Side-chain replacements in a minibinder against a Clostridiaceae four-helix bundle protein

The target is a four-helix bundle protein from Clostridiaceae, possibly one domain of a longer chain. Its site is a largely helical surface where aromatic and aliphatic side chains lie alongside polar groups and a loop. All structures and outcomes described here are computed, and none comes from a measurement.

Target sequence: MVIEKRVTDFDSLFPEDVNQYYDIANKFLNLSTEDHLTAFQISKKAWVLSDRWANIAANAGKLALKEKFNKTDLKDYCYRKYRQMQYIHEFTRMLWNKGEQESREKRIGM

Starting minibinder, 73 residues: SLSLLELFKRLFVVGVAAGELGIDTKEPFEQVFDAARDYVENPSDDTYENLKDTVRDRRREVRRAVYGTDEDD

Predicted complex (target, then binder):
């Protein structure tokens, strides 16, 4: 008798969305401190992709049954991708917001 | 010292590693976002330094959970 494998690599189920995840994550990790316009662009893309992952997570139960994966494990995986995109969105929104504040202060001549 | 952006990056990286191991990082990240919200709503040197301290401290906490060590920064 062989113990049934409980965990599997889920990246291969969502190749396009995983590619977008890594593209956004790598752009964030390469973001420079003063590039507030790029921070804004990353923030928007991360928000859009997080919404996509939320939708994937909502349908993960059906996919798990179809592909014979553990339902809880697949949902947890999808929610992790969602949350990680939300983190990038929030981090970059903070950086963009700080840049806006600094630009206003310079224009006021403080 | 490290910029806020570099602190965010380091927290994100260790958070990804924690996720790969099934370690729940919801609480430490929520504390960071609470500190971030405080800074946005009340911008000051104090709230900014508190945000940086929170990111640093929560990254250390998550990193310890992932690697079993307190080596940081």
């Amino acid at each position: 008798m062989v113990i049934e494998k409980r965990v599997t690599d889920f990246d291969s189920l969502f190749p396009e969305d995983v590619n977008q995840y890594y593209d956004i994550a790598n752009k964030f990790l390469n973001l420079s401190t003063e590039d507030h316009l790029t921070a804004f662009q990353i923030s928007k893309k991360a928000w859009v992709l997080s919404d996509r992952w939320a939708n994937i997570a909502a349908n993960a139960g059906k996919l798990a049954l179809k592909e014979k994966f553990n339902k809880t494990d697949l949902k947890d995986y999808c929610y992790r991708k969602y949350r990680q995109m939300q983190y990038i969105h929030e981090f970059t929104r903070m950086l963009w917001n700080k840049g806006e504040q600094e630009s206003r202060e310079k224009r006021i001549g403080m | 010292s490290l910029s806020l952006l570099e602190l965010f990056k380091r927290l994100f990286v260790v958070g990804v590693a924690a996720g790969e191991l099934g370690i729940d990082t919801k609480e430490p990240f929520e504390q960071v976002f609470d500190a971030a919200r405080d800074y946005v709503e009340n911008p000051s040197d104090d709230t900014y330094e508190n945000l940086k301290d929170t990111v640093r401290d929560r990254r250390r906490e998550v990193r310890r959970a992932v690697y079993g060590t307190d080596e940081d920064d």

The starting design meets the target mainly through helices 1 and 2. Each mutant is built on and compared with the current lead, the best design so far. Replacements are always in the binder, and are carried forward only where stated.

G19A adds a methyl group in helix 1, where the glycine backbone hydrogen-bonds to target R80. The mutant ranks worse. Alanine keeps that bond and packs against R80, and binder E20 gains a hydrogen bond to target Y22, but binder L5 and F29 lose some hydrophobic contacts. A gain at this end of the helix may cost packing elsewhere.

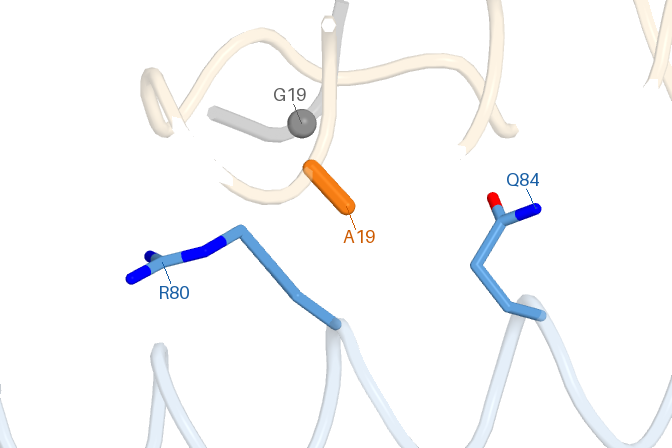
G19A near target R80 and Q84, with the old side chain in gray, the new one in orange and target residues in blue. Here and below, any dashes link polar atoms that lie close in one sampled model; the discussion ignores those that don't recur across predictions.

F8H puts histidine in place of a helix 1 phenylalanine that rests on target F91. Predicted binding is much weaker. The histidine still touches F91 and hydrogen-bonds to target Y87, but the binder shifts, and its F29 and F33 leave F91. The polar bonds apparently do not repay the lost aromatic packing.

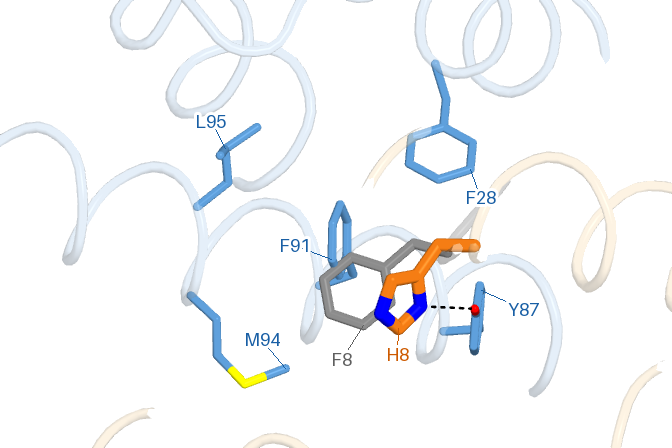
F8H with target F28, Y87, F91, M94 and L95.

L11Q and F29I together alter a helix 1 leucine that grazes target F91 and a helix 2 ring lying against target Y87 and F91. This mutant is far inferior by the score, and its position on the target is uncertain. Either added polarity or the loss of a flat ring could disturb this aromatic patch.

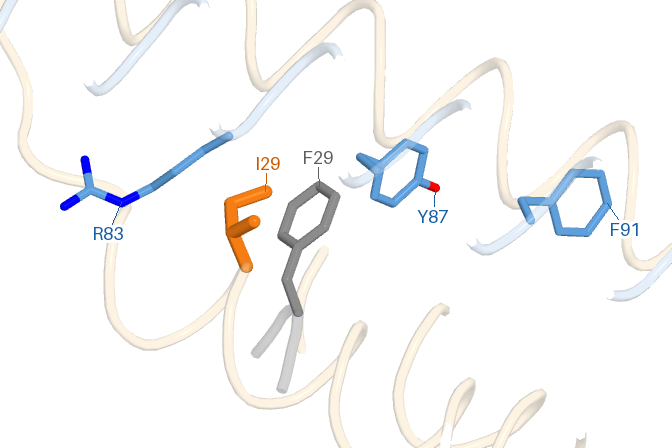
F29I with target R83, Y87 and F91.

F12R places arginine in helix 1, where phenylalanine sits among target A25, F28, Q84 and I88. It ranks far worse. No reliable complex emerges, plausibly because these mostly nonpolar surroundings cannot compensate for burying a charge.

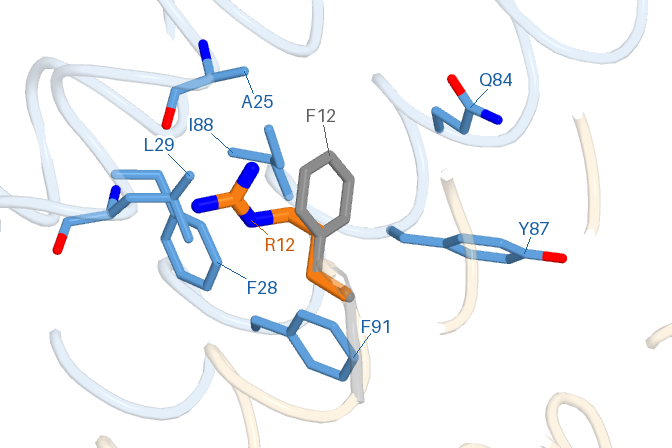
F12R overlaid on the current lead's pose, with target A25, F28, Q84 and I88.

F8Y adds a hydroxyl to the ring on target F91, while K9L replaces a helix 1 lysine that lies along target F28 and L29 and hydrogen-bonds to the backbone of target L29 and L31. Predicted binding becomes far weaker, with no dependable bound arrangement. Leucine cannot make the lysine's side-chain hydrogen bonds, although the tyrosine may also contribute.

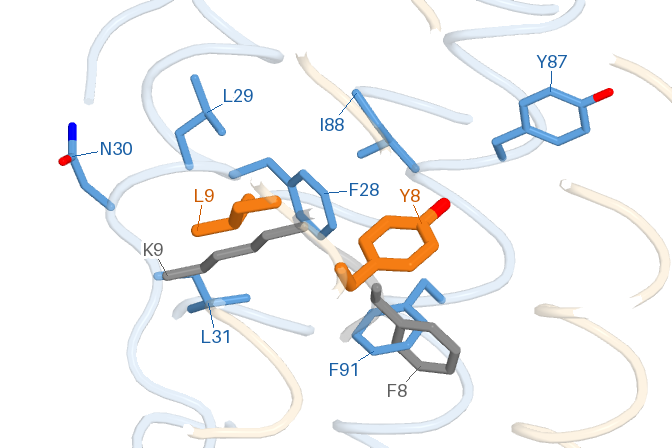
K9L and F8Y with target F28, L29, L31, Y87 and F91.

L5K and F33D introduce charges at a helix 1 leucine touching target L31, S32, T33 and L95, and a helix 2 ring touching target Y87, E90 and F91. The pair ranks far worse. The binder moves, with K5 hydrogen-bonding to target Q101 and the backbone of T33 and L95, while D33 retains only Y87. Lost ring packing and an acid placed near target E90 are possible causes.

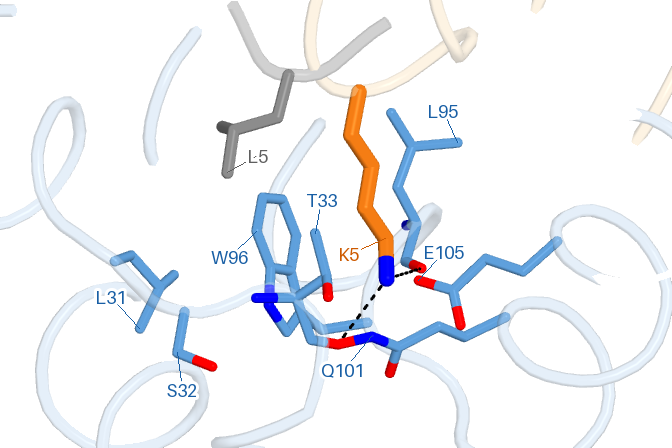
L5K with target L31, T33, L95, W96 and Q101.

K9E reverses the charge of the lysine bonded to the backbone of target L29 and L31. By the score, the mutant is far inferior. It cannot be placed with confidence, probably because backbone carbonyls need a hydrogen-bond donor, which lysine supplies and glutamate does not.

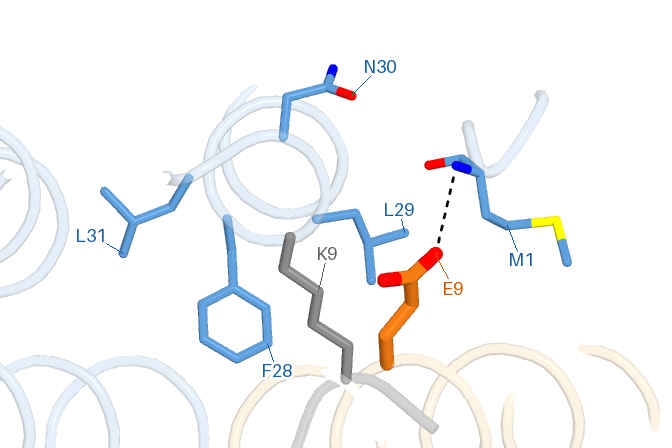
K9E with target F28, L29, N30 and L31.

L51V and K52L lie in helix 3, where L51 only brushes target M94 and K52 has no persistent target contact. The mutant ranks better and becomes the current lead, carrying both replacements forward. V51 and binder L4 now pack against M94, binder F12 reaches target Y87, and binder E20 forms a salt bridge with target R80. A subtle resettling of the helices may be responsible, but neither replacement can be credited alone.

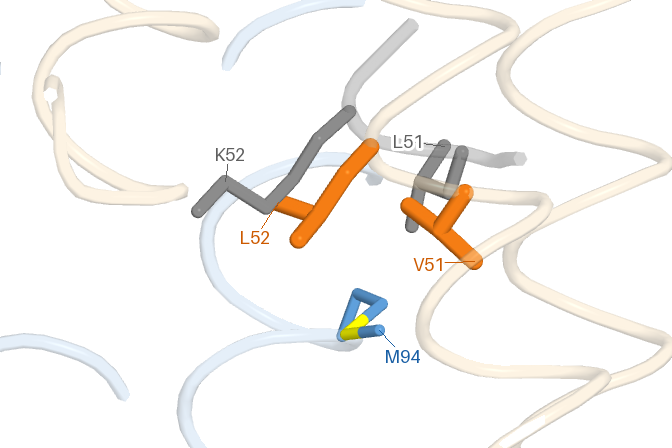
L51V and K52L with target M94.

L5F and K9W put aromatic rings in place of the leucine against target L31 to T33 and L95, and the lysine bonded to the neighboring target backbone. Predicted binding is far weaker than for the new lead. No trustworthy placement results, perhaps because the rings crowd the loop and the lysine's bonds are gone.

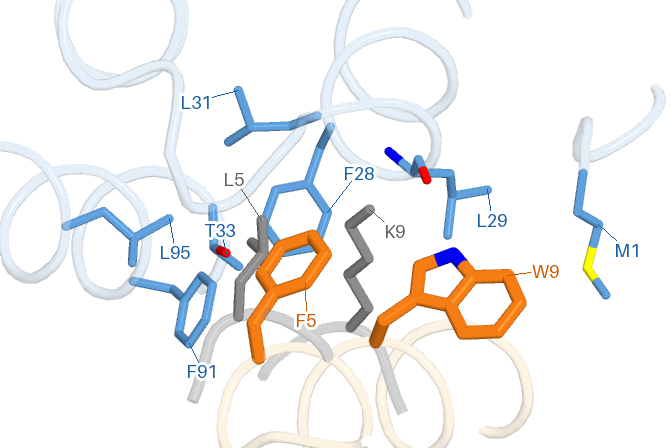
L5F and K9W with target F28, L29, L31, T33 and L95.

V16A and E20L change helix 1 where valine touches target Q84 and glutamate pairs with target R80. The result is far inferior by the score. A16 scarcely reaches Q84, L20 finds no lasting partner, and binder F12 loses target Y87. Both the reduced packing and the missing salt bridge may matter.

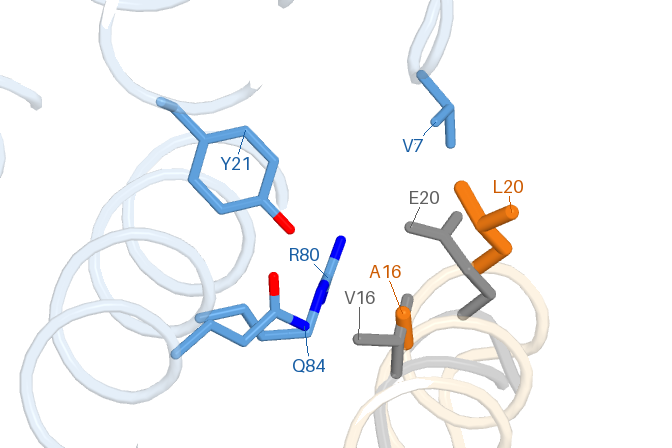
V16A and E20L with target V7, Y21, R80 and Q84.

K9M and F29I replace the lysine bonded to the backbone of target L29 and L31 and the ring on target Y87 and F91. This combination ranks far worse and yields no well-defined complex. Methionine has much of lysine's reach but lacks its amine, which fits a need for hydrogen bonding at position 9, though F29I could also be responsible.

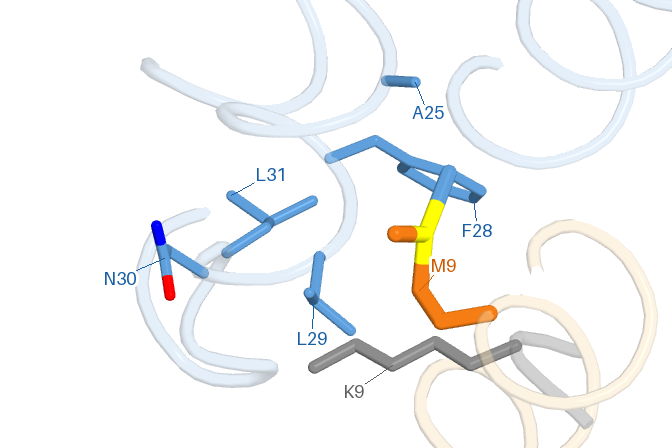
K9M with target F28, L29, N30 and L31.

Y48L exchanges a helix 3 tyrosine that leans on target K98. Predicted binding is weaker. Leucine makes no stable contact, and binder F8, L11 and V16 lose their packing with target L95, F91 and Q84, respectively. This position may influence how the rest of the binder sits.

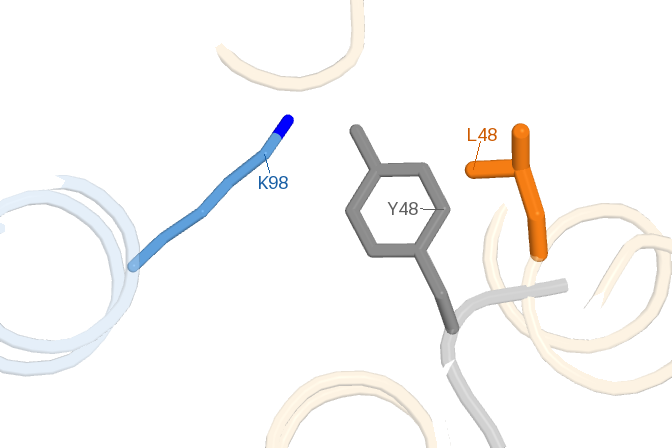
Y48L with target K98.

F8I and F29M replace the rings that, in the current lead, touch target F91, M94 and L95, and target Y87 and F91, respectively. The score marks this mutant as far inferior. I8 keeps only F91 and M29 only Y87, and although binder V32 reaches F91, the salt bridge to target R80 disappears. Nonaromatic side chains seem to cover this surface less fully.

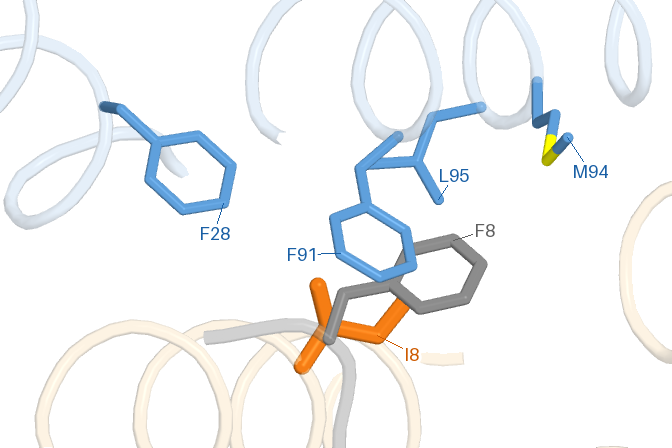
F8I with target F28, F91, M94 and L95.

T25V alters a loop threonine that skims target Y87, and Y48Q replaces the tyrosine on target K98. The mutant ranks about the same, so the current lead stays. V25 remains marginal and Q48 has no steady partner, while binder F33 gains target M94 and some helix 1 packing is lost. The K98 contact thus appears dispensable, unless T25V compensates, and its loss alone may not explain Y48L.

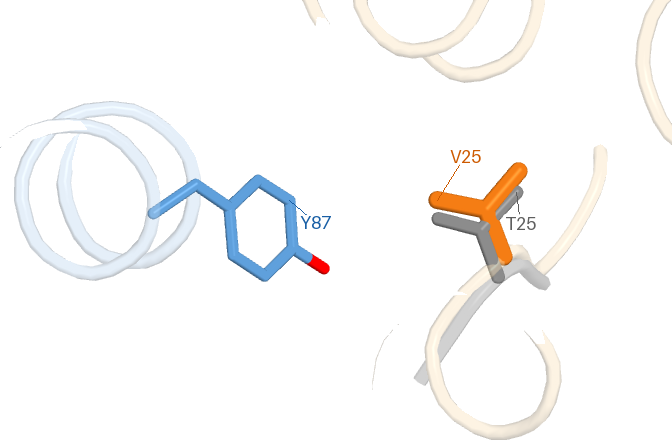
T25V with target Y87.

F12S puts serine where the ring now contacts target A25, F28, Q84, Y87 and I88. Predicted binding is much weaker, and the binder has no reliable position. Serine presumably leaves the hydrophobic recess empty, which together with F12R suggests a need for both bulk and nonpolar character.

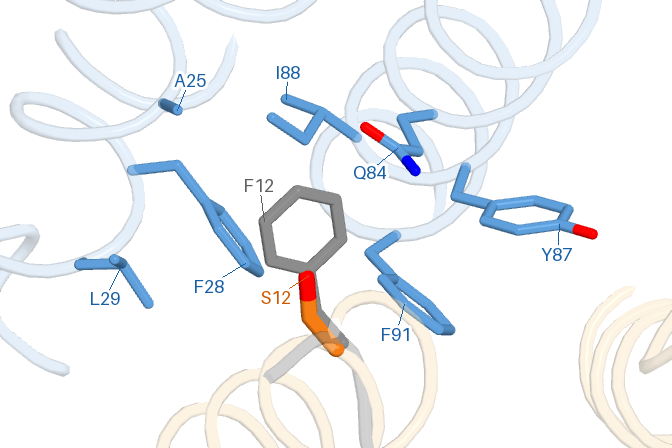
F12S overlaid on the current lead's pose, with target A25, F28, Q84, Y87 and I88.

V40Y enlarges a helix 2 valine that touches target N97 in the current lead. It is inferior by the score. Tyrosine keeps that contact, while the distant salt bridge between binder E20 and target R80 is lost. The local contacts do not explain the result.

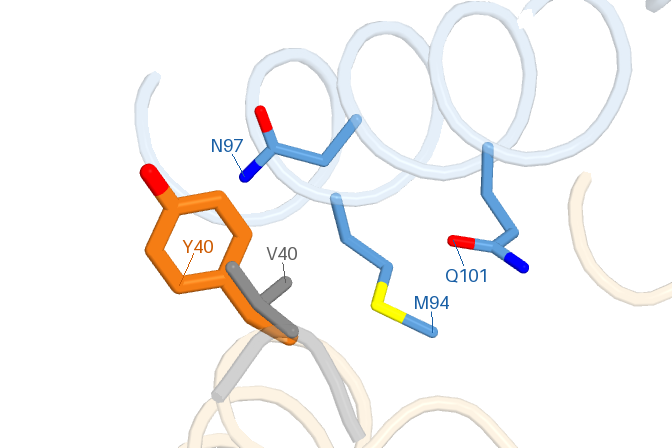
V40Y with target M94, N97 and Q101.

L4P and L5H change the start of helix 1, where L4 meets target M94 and L95, and L5 meets target L31 to T33 and L95. Together they rank far worse. P4 hardly reaches target F91, and H5 lies against target F28, T33, F91 and L95, away from L31 and S32. Reduced hydrophobic cover is a likely cause, and proline may also alter the first helical turn.

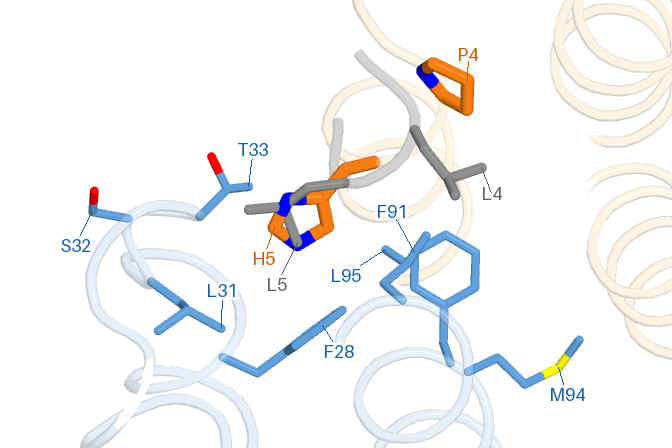
L4P and L5H with target F28, L31, T33, F91, M94 and L95.

A36M lengthens a helix 2 alanine that contacts target M94. Predicted binding is stronger, and the replacement joins the current lead. Methionine spans target F91 and M94, binder L4 and L5 gain F91, and L5 also gains target F28, although L4, F8 and L11 give up some contacts. The flexible nonpolar chain probably fills space that alanine leaves open.

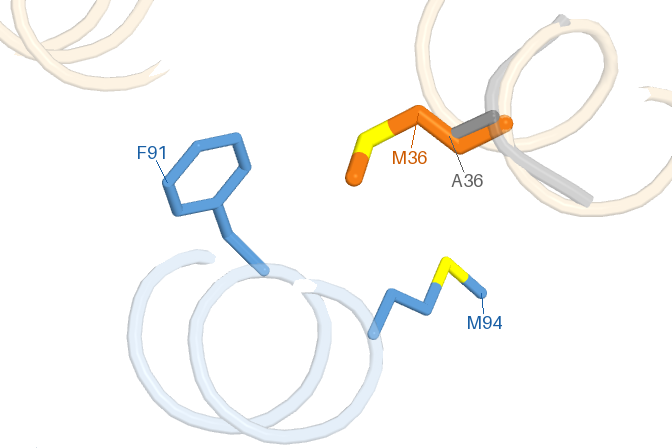
A36M with target F91 and M94.

F29H swaps the helix 2 phenylalanine, now resting on target Y87 alone, for histidine. The mutant ranks far worse. Histidine still touches Y87, while binder F12 gains target A25 and F28 and binder L5 loses F28. These changes hardly account for so large an effect, though shielding a polar ring from water may be costly.

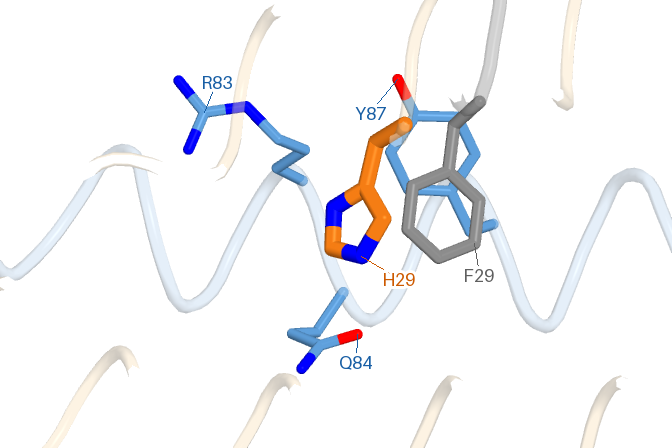
F29H with target R83, Q84 and Y87.

The best design overall carries A36M, L51V and K52L. It ranks far better than the starting design, and its interface is predicted with confidence.

Final sequence: SLSLLELFKRLFVVGVAAGELGIDTKEPFEQVFDAMRDYVENPSDDTYENVLDTVRDRRREVRRAVYGTDEDD

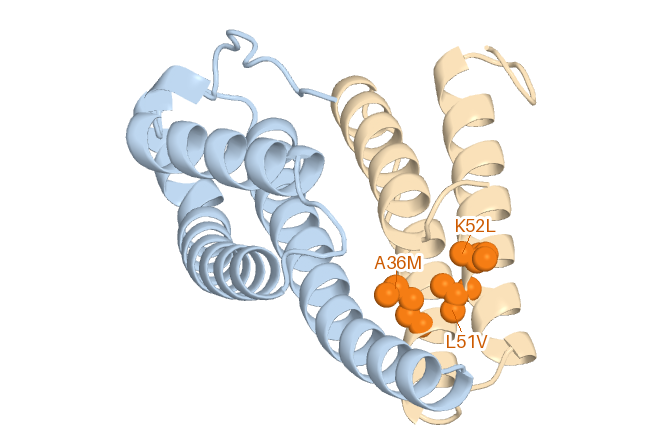
The whole final complex, with the target in pale blue, the binder in pale orange and the side chains of A36M, L51V and K52L as orange spheres.

The predictions favor a broad hydrophobic face with well-placed hydrogen bonds. On binder helix 1, they favor leucine at 5 against the target's L31 to T33 loop, phenylalanine at 8 among target F28, Y87 and F91, and phenylalanine at 12 against target I3, Q84 and I88. They also favor lysine at 9, bonding to the backbone of target L29 and L31, and glycine over alanine at 19, beside target R80. On helix 2, they favor phenylalanines at 29 and 33 against target Y87, and methionine at 36 across target F91 and M94. The evidence for binder positions 5 and 33 comes only from paired replacements, as does that for keeping L4, V16, E20, V51 and L52.

The changes to avoid, by these predictions, are polar or charged side chains in place of the interface phenylalanines and removal of the amine at binder position 9. New hydrogen bonds are not expected to help when they come at the expense of hydrophobic packing around target F91.